Redesigning a nanobody against a Bacteroidota four-helix bundle protein

The target is a four-helix bundle protein from Bacteroidota: MDFNQLFRDRTKNFSISIIKSLSSLPYSDALSIIRKQIIRSSTSVAANYRAVARARSEKERFAKICIVVEEIDETQLWLEIIEELGYLSPENILNLKSECEELVKVMTTYKFKLSQNKTE

The starting nanobody, numbered sequentially along its chain: EVQLVESGGGLVQPGGSLRLSCAASGFTISSAYMSWVRQAPGKGLEWIGRIGIGGFTAYNPSLKSLVTISRDNSKNTLYLQMNSLRAEDTATYYCAKGSGPILPGVDPLDVLDYWGQGTTVTVSS

Predicted starting complex, target first:
């Protein structure tokens, strides 16, 4: 099975869901800042995961997966803040957090697997 | 007791569409990882896709354009919508409950704990 294609689709769909959930919310100064941050981090997950598949060396691939892990972890933080501030319904935030937690596990596991491939 | 009952199978013409249902009991489907799997006559099991706890779907890339997985939490029911069916889509279709998320290097079939009896789809002119 083509795991790279599966996770390219999955990370893109996750970022789109975040954008859709937050774009319909009313403006406030705090939400404007938080919304920009989580949209940046979640779309960065998708973009950098695509770069993992296109890496020209194992060193480059590992560097890119490290970025993916950092960005998905940051996205998880923003979801926690969004939940604490009550910007999204409990059901919607739980759904987003559940997918984010799965992606944290997946990308952390993949990073570990790539760390075992020490080549130039 | 966990039980999964598929329905909606039958004979369909090539190019047709069909929606399969899987009624779940003994657990809440929104709290579980639910998958669809198929087995063509004389072939091995083929994982189609799954819907996660948050409602996010993931699909076998070879089947992604042909299928859509959804659920109705109020009916505790999982669905598989199939479109543009071909003779090669003739199979027994199972729903299955998983123990966890799909992980790299783990066959998605290996995390499936409970299976329904299956419903048969025949695509024939």
């Amino acid at each position: 099975m083509d795991f790279n294609q599966l996770f390219r689709d999955r990370t893109k769909n996750f970022s789109i869901s975040i954008i859709k959930s937050l774009s319909s919310l009313p403006y406030s100064d705090a939400l404007s800042i938080i919304r920009k941050q989580i949209i940046r981090s979640s779309t960065s997950v998708a973009a950098n995961y695509r770069a993992v598949a296109r890496a020209r060396s194992e060193k480059e691939r590992f560097a890119k997966i490290c970025i993916v892990v950092e960005e998905i972890d940051e996205t998880q933080l923003w979801l926690e803040i969004i939940e604490e501030l009550g910007y999204l319904s409990p059901e919607n935030i739980l759904n987003l957090k559940s997918e984010c937690e799965e992606l944290v596990k997946v990308m952390t596991t993949y990073k570990f697997k790539l760390s075992q491939n020490k080549t130039e | 007791e966990v039980q999964l009952v598929e329905s909606g199978g039958g004979l369909v013409q090539p190019g047709g569409s069909l929606r399969l249902s899987c009624a779940a009991s003994g657990f809440t489907i929104s709290s579980a990882y639910m998958s669809w799997v198929r087995q063509a006559p004389g072939k091995g099991l083929e994982w189609i896709g799954r819907i996660g706890i948050g409602g996010f779907t993931a699909y076998n890339p070879s089947l992604k354009s042909l299928v859509t997985i959804s659920r109705d939490n109020s009916k505790n029911t999982l669905y598989l919508q199939m479109n543009s069916l071909r003779a090669e889509d003739t199979a027994t279709y199972y729903c299955a409950k998983g123990s966890g998320p799909i992980l790299p290097g783990v066959d998605p079939l290996d995390v499936l704990d409970y299976w329904g009896q299956g419903t048969t789809v025949t695509v024939s002119s």

Nothing here is measured: all structures and effects on binding are a model's predictions.

1. The first change is Phe56→Tyr in the binder's CDR2 loop, where the phenylalanine rests against the target's Phe14, Ser17, Leu96 and Glu99. The variant is a far poorer predicted binder, so the starting design remains the incumbent, the best so far. The tyrosine version cannot be placed reliably on the target. Since it adds only a hydroxyl, a reasonable inference is that this partly hydrophobic site has little room for a polar tip on the ring.

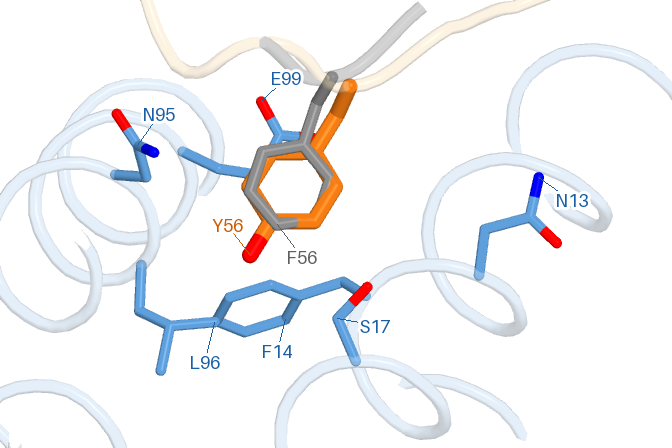
Phe56→Tyr, with the old side chain in gray, the new one in orange, and target residues including Phe14, Ser17, Leu96 and Glu99 in blue. Only one of the repeated predictions is pictured each time, with dashes for its possible hydrogen bonds; some don't hold up in repeat predictions, and the text doesn't count them.

2. Ser99→Lys alters a CDR3 residue that has no consistent contact with the target. The change is predicted to be helpful, and it becomes part of the incumbent. The lysine finds no lasting partner on the target either, and the binder's Tyr33 loses its hydrogen bond to the target's Glu102. The contacts do not explain the gain.

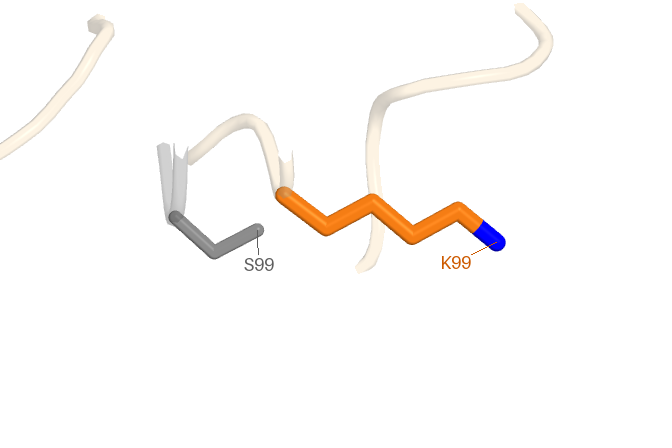
Ser99→Lys, with no target residue near enough to be drawn.

3. Phe56→His replaces the CDR2 ring that now touches the target's Asn95 as well as Phe14, Ser17, Leu96 and Glu99. This is predicted to be highly deleterious, and phenylalanine stays. No trustworthy bound arrangement emerges. Histidine is aromatic but smaller and more polar, which probably makes it a poor companion for the target's Phe14 and Leu96.

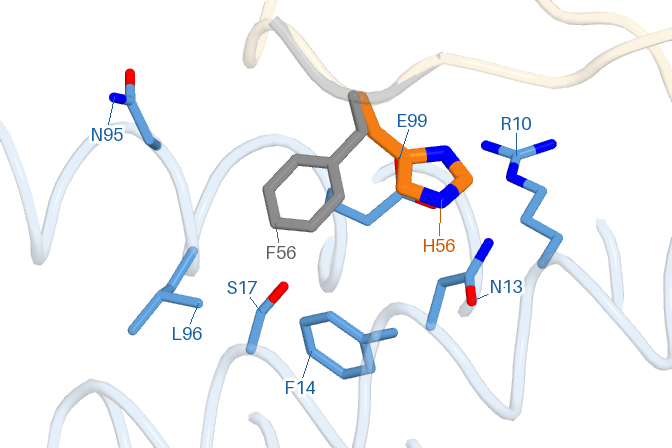
Phe56→His, overlaid on the incumbent's pose, with target residues including Phe14, Ser17, Leu96 and Glu99.

4. Gly54→Asn adds a side chain where CDR2 only grazes the target's Asn95 and Ser98. The result is a much poorer predicted binder and is set aside. The asparagine lies against the target's Ser98 and Glu99 and hydrogen-bonds to the latter. The binder's Tyr33 regains its hydrogen bond, and CDR3 picks up contacts with the target's Phe3 and Leu6. However, the binder's Phe56 loses the target's Phe14 and Leu96, and its Pro61 loses Leu6. Making room for asparagine may shift the binder, costing hydrophobic packing that the new contacts cannot repay.

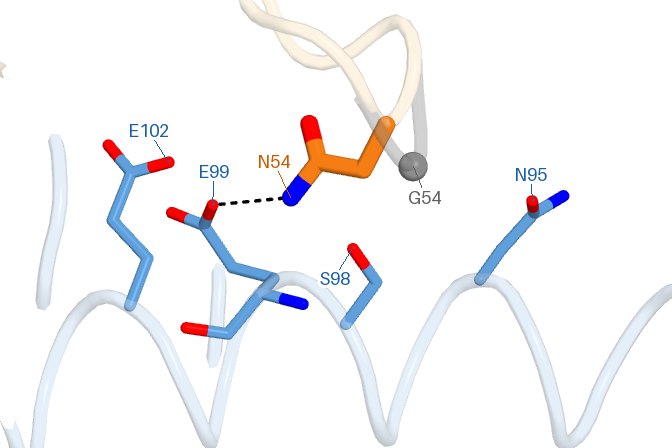
Gly54→Asn beside the target's Asn95, Ser98, Glu99 and Glu102.

5. In the binder's CDR3, Val106→Leu lengthens a side chain that just brushes the target's Phe3. The step is predicted to be neutral, so the incumbent keeps valine. Leucine makes only glancing contact with the target's Phe3 and Lys113, presumably burying too little surface to matter.

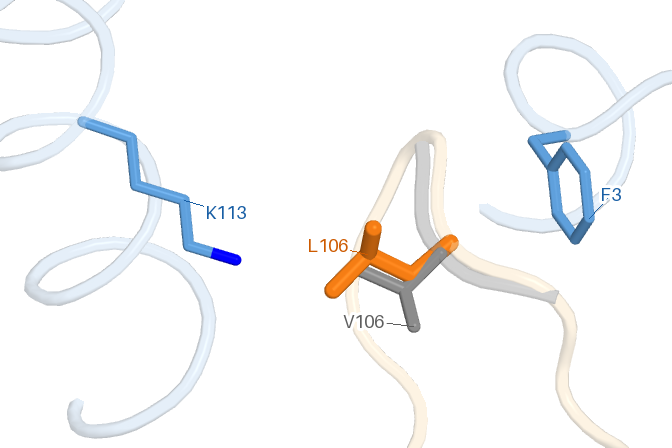
The binder's Val106→Leu near the target's Phe3 and Lys113.

6. Phe56→Pro puts proline in place of the CDR2 ring lying against the target's Phe14, Ser17, Asn95, Leu96 and Glu99. It is predicted to be very harmful and is not kept. How this variant would sit on the target is uncertain. Proline lacks the reach of a phenyl ring and also restricts the backbone, and either could be responsible.

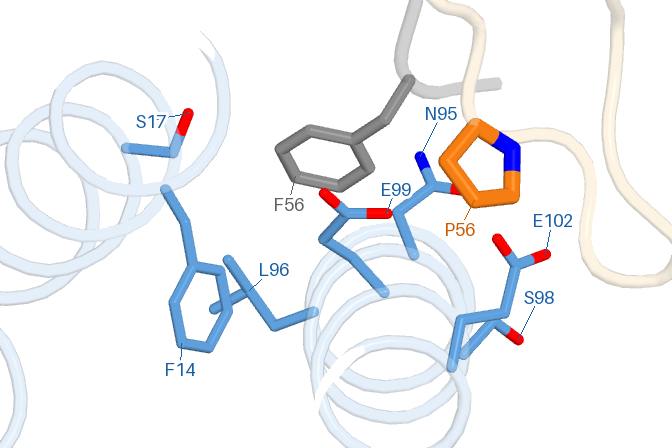
Phe56→Pro with target residues including Phe14, Ser17, Asn95, Leu96 and Glu99.

7. Arg50→Leu changes a CDR2 arginine that forms a salt bridge with the target's Glu102 while sitting near the like charge of the target's Arg10. This gives a far poorer predicted binder, and arginine is retained. Leucine makes no persistent contact with the target. The salt bridge appears to be worth more than any relief from repulsion, and a shorter, uncharged side chain offers nothing in its place.

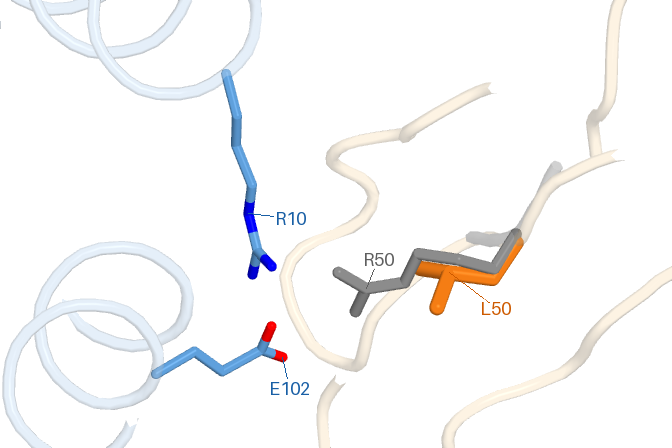
Arg50→Leu with the target's Arg10 and Glu102.

8. Leu103→Phe brings an aromatic ring to a CDR3 position that leans on the target's Val106 and Thr109. The variant is a better predicted binder and takes over as the incumbent. Phenylalanine touches the same residues, so no new partner accounts for the gain. Its broad, flat face may cover this stretch of helix more fully.

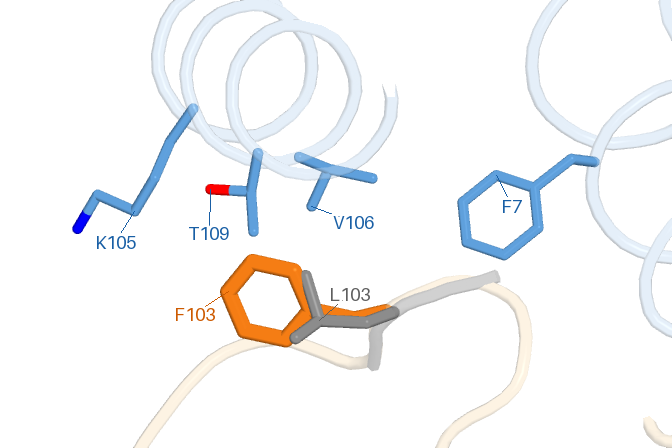
Leu103→Phe among the target's Phe7, Lys105, Val106 and Thr109.

9. Next door, Pro104→Phe replaces a CDR3 proline in contact with the target's Phe7, Val106 and Tyr110. Predicted to be beneficial, the change is carried forward. The new ring keeps the target's Phe7 and Tyr110, gives up Val106, and reaches Phe3 and Asn4. The binder's Pro101 and Pro108 lose their contacts with the target's Val106 and Phe3, respectively. Seating a ring within this cluster of aromatic side chains probably outweighs those losses.

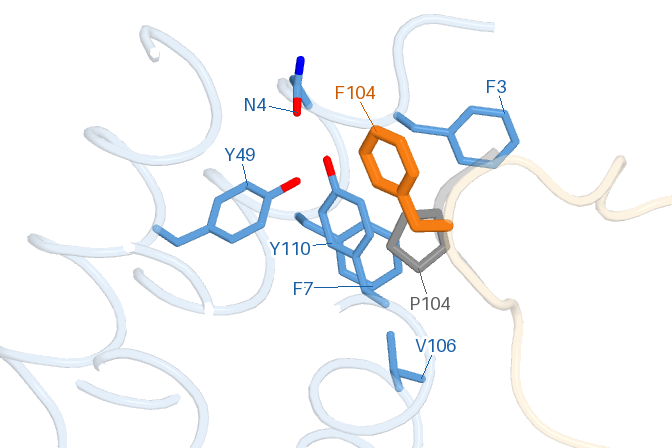
Pro104→Phe with target residues including Phe3, Asn4, Phe7, Val106 and Tyr110.

10. Gly105→Phe places a ring at the following CDR3 position, where glycine lightly touches the target's Phe3. This step is predicted to be harmful, and the incumbent stands. The added ring settles against the target's Tyr110, while the binder's Phe104 gains the target's Tyr49, Val106 and Met107 and loses Asn4. The extra packing does not explain the decline. Perhaps the loop needs glycine's flexibility to take its shape without strain.

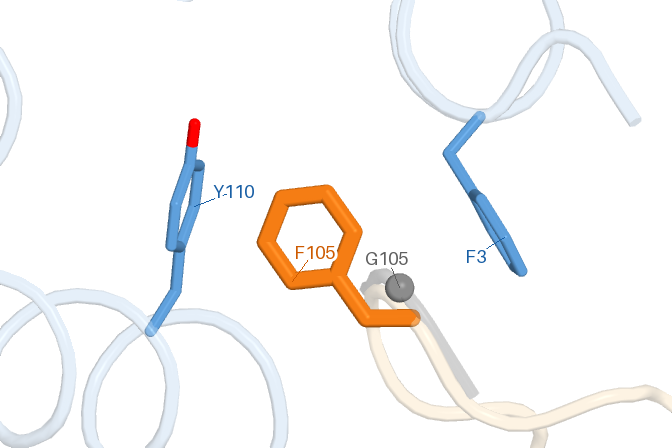
Gly105→Phe beside the target's Phe3 and Tyr110.

11. In CDR1, Tyr33→Lys puts a positive charge where tyrosine rests on the target's Glu102. The change is predicted to be neutral and is not adopted. Lysine keeps that packing and adds a salt bridge to Glu102, which the binder's Pro101 now touches too. Meanwhile the binder's Arg50 loses a salt bridge that it makes to the target's Glu99 in the incumbent, so one charge pair may simply replace another.

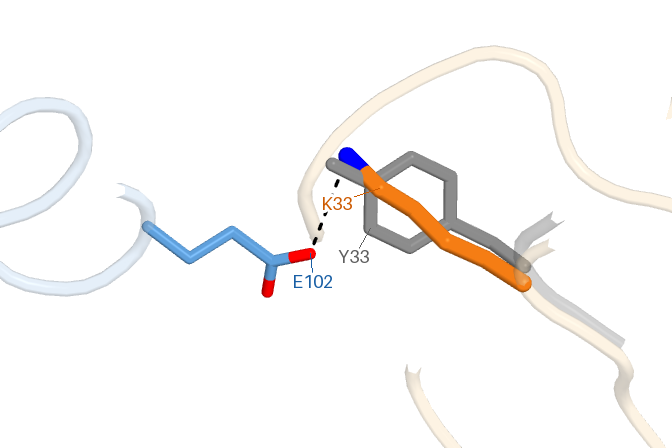
Tyr33→Lys next to the target's Glu102.

12. Tyr33→Phe removes the hydroxyl from the same CDR1 ring against the target's Glu102. The removal is predicted to be harmless, but with no gain, tyrosine stays. Phenylalanine also lies against Glu102. The hydroxyl has no hydrogen bond to the target in the incumbent, which is probably why it can be spared.

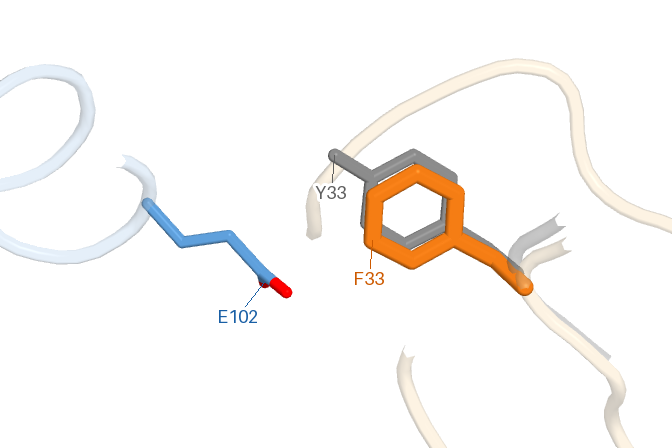
Tyr33→Phe next to the target's Glu102.

13. Gly52→Lys introduces a long, charged side chain where CDR2 skims the target's Glu102. The variant is neither a better nor a poorer predicted binder, and glycine remains. Lysine lies along Glu102 and forms salt bridges with it and the target's Glu99, but also approaches the target's positive Arg10. The binder's Tyr33 and Pro101 gain a hydrogen bond and packing, respectively, with Glu102, and its Phe103 reaches the target's Lys105. Against that, the binder's Arg50 loses Glu99 and its Phe56 loses the target's Leu96. The gains and losses seem to cancel.

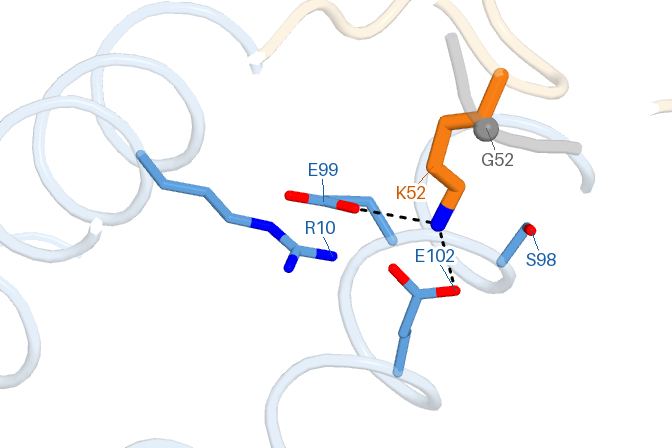
Gly52→Lys among the target's Arg10, Ser98, Glu99 and Glu102.

14. Phe56→Trp enlarges the CDR2 ring that meets the target's Phe14, Ser17, Leu96 and Glu99. The change is predicted to be strongly deleterious and is dropped. Tryptophan keeps Ser17 and Glu99 and hydrogen-bonds to the backbone of the target's Asn95, but no longer sits against Phe14 or Leu96. In the binder's framework, Trp47 and Pro61 both lose the target's Leu6, and Pro61 also loses Met1. The larger ring likely fits poorly and nudges the nanobody out of position.

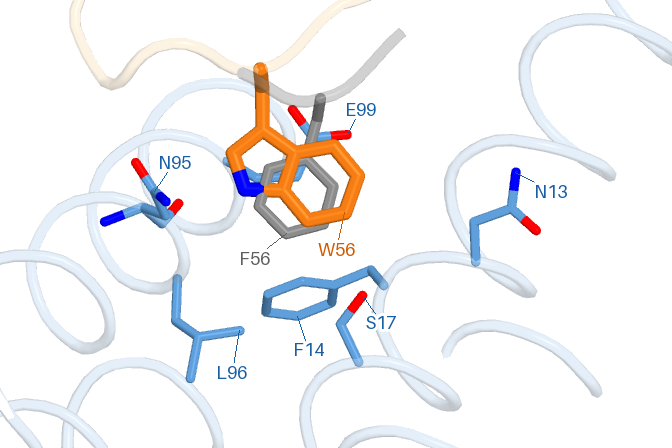
Phe56→Trp with target residues including Phe14, Ser17, Asn95, Leu96 and Glu99.

15. Phe56→Gly takes away that CDR2 side chain, which contacts the target's Phe14, Ser17, Leu96 and Glu99. A much poorer predicted binder results, leaving the incumbent unchanged. Glycine retains only a faint touch on Glu99, although the binder's Pro101 gains contact with the target's Glu102. Together with the tyrosine, histidine, proline and tryptophan variants, this suggests a site that selects for both the shape and the nonpolar character of phenylalanine.

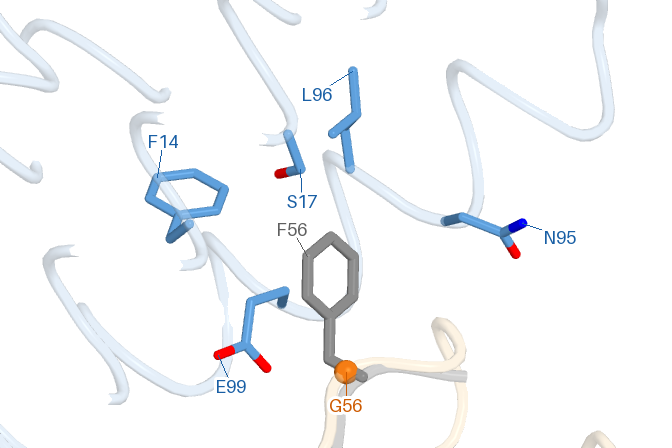
Phe56→Gly with the target's Phe14, Ser17, Asn95, Leu96 and Glu99.

16. Ile53→Lys swaps a hydrophobic side chain for a charged one where CDR2 has marginal contact with the target's Ser98 and Glu102. It is predicted to be neutral, so isoleucine is kept. Lysine only grazes Ser98 and forms no salt bridge, suggesting that this side chain is peripheral to the interface.

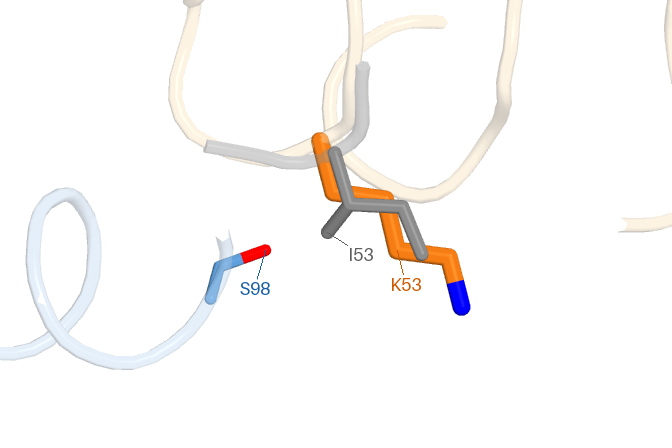
Ile53→Lys near the target's Ser98.

17. Phe104→Tyr adds a hydroxyl to the CDR3 ring nestled among the target's Phe3, Asn4, Phe7 and Tyr110. The addition is predicted to be harmless without being helpful, and the incumbent holds. Tyrosine preserves those contacts and adds a hydrogen bond to Asn4, plus a backbone hydrogen bond to the target's Lys113. These may only repay the cost of taking polar groups out of water.

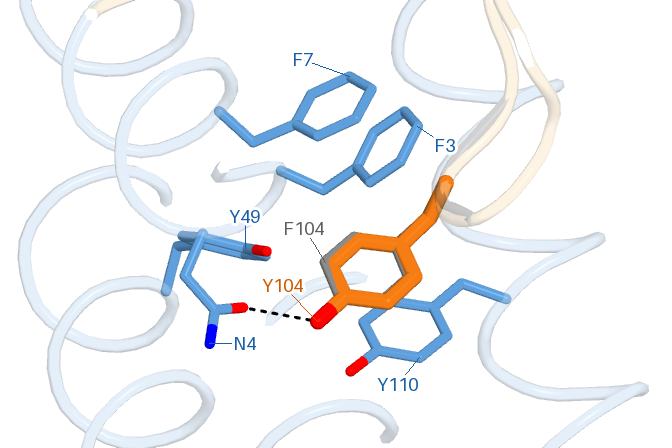
Phe104→Tyr among the target's Phe3, Asn4, Phe7, Tyr49 and Tyr110.

The best design overall comes from step 9 and combines Ser99→Lys, Leu103→Phe and Pro104→Phe. It is a far better predicted binder than the starting nanobody, with a confidently modelled interface.

Its sequence is: EVQLVESGGGLVQPGGSLRLSCAASGFTISSAYMSWVRQAPGKGLEWIGRIGIGGFTAYNPSLKSLVTISRDNSKNTLYLQMNSLRAEDTATYYCAKGKGPIFFGVDPLDVLDYWGQGTTVTVSS

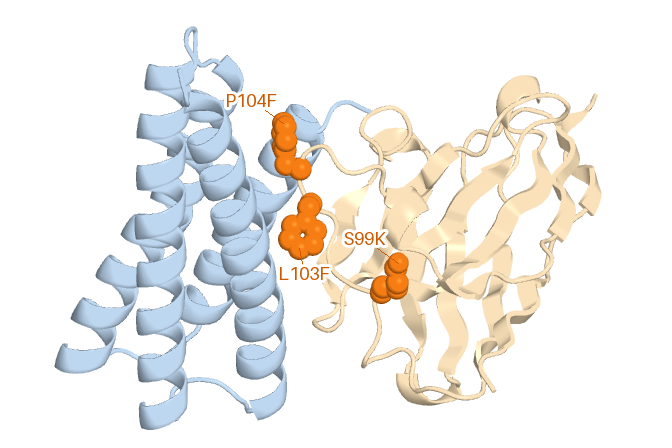
The final complex, with the target in pale blue, the binder in pale orange, and the side chains that differ from the start as orange spheres.

For this target, the predictions favor aromatic rings on its hydrophobic helical surfaces. The binder's position 56 calls for phenylalanine against the target's Phe14 and Leu96. In CDR3, phenylalanine is preferred to leucine at 103, over the target's Val106 and Thr109, while either phenylalanine or tyrosine suits 104, among the target's Phe3, Phe7 and Tyr110.

They also favor arginine at the binder's position 50, paired with the target's Glu99 and Glu102, and lysine at the binder's 99, for reasons the contacts leave open. The binder's Trp47, Asn60, Pro61 and Pro108 cover the target's N-terminal residues, and its Lys64 pairs with the target's Asp9, though no step tests their importance.

The changes predicted to be worth avoiding are smaller, larger or more polar replacements for the binder's Phe56, leucine at 50, asparagine for Gly54 and phenylalanine for Gly105. Extra lysines at 33, 52 or 53 bring no predicted benefit. In these models, preserving the fit of Phe56 and the charge pairing of Arg50 matters more than adding hydrogen bonds or salt bridges around them.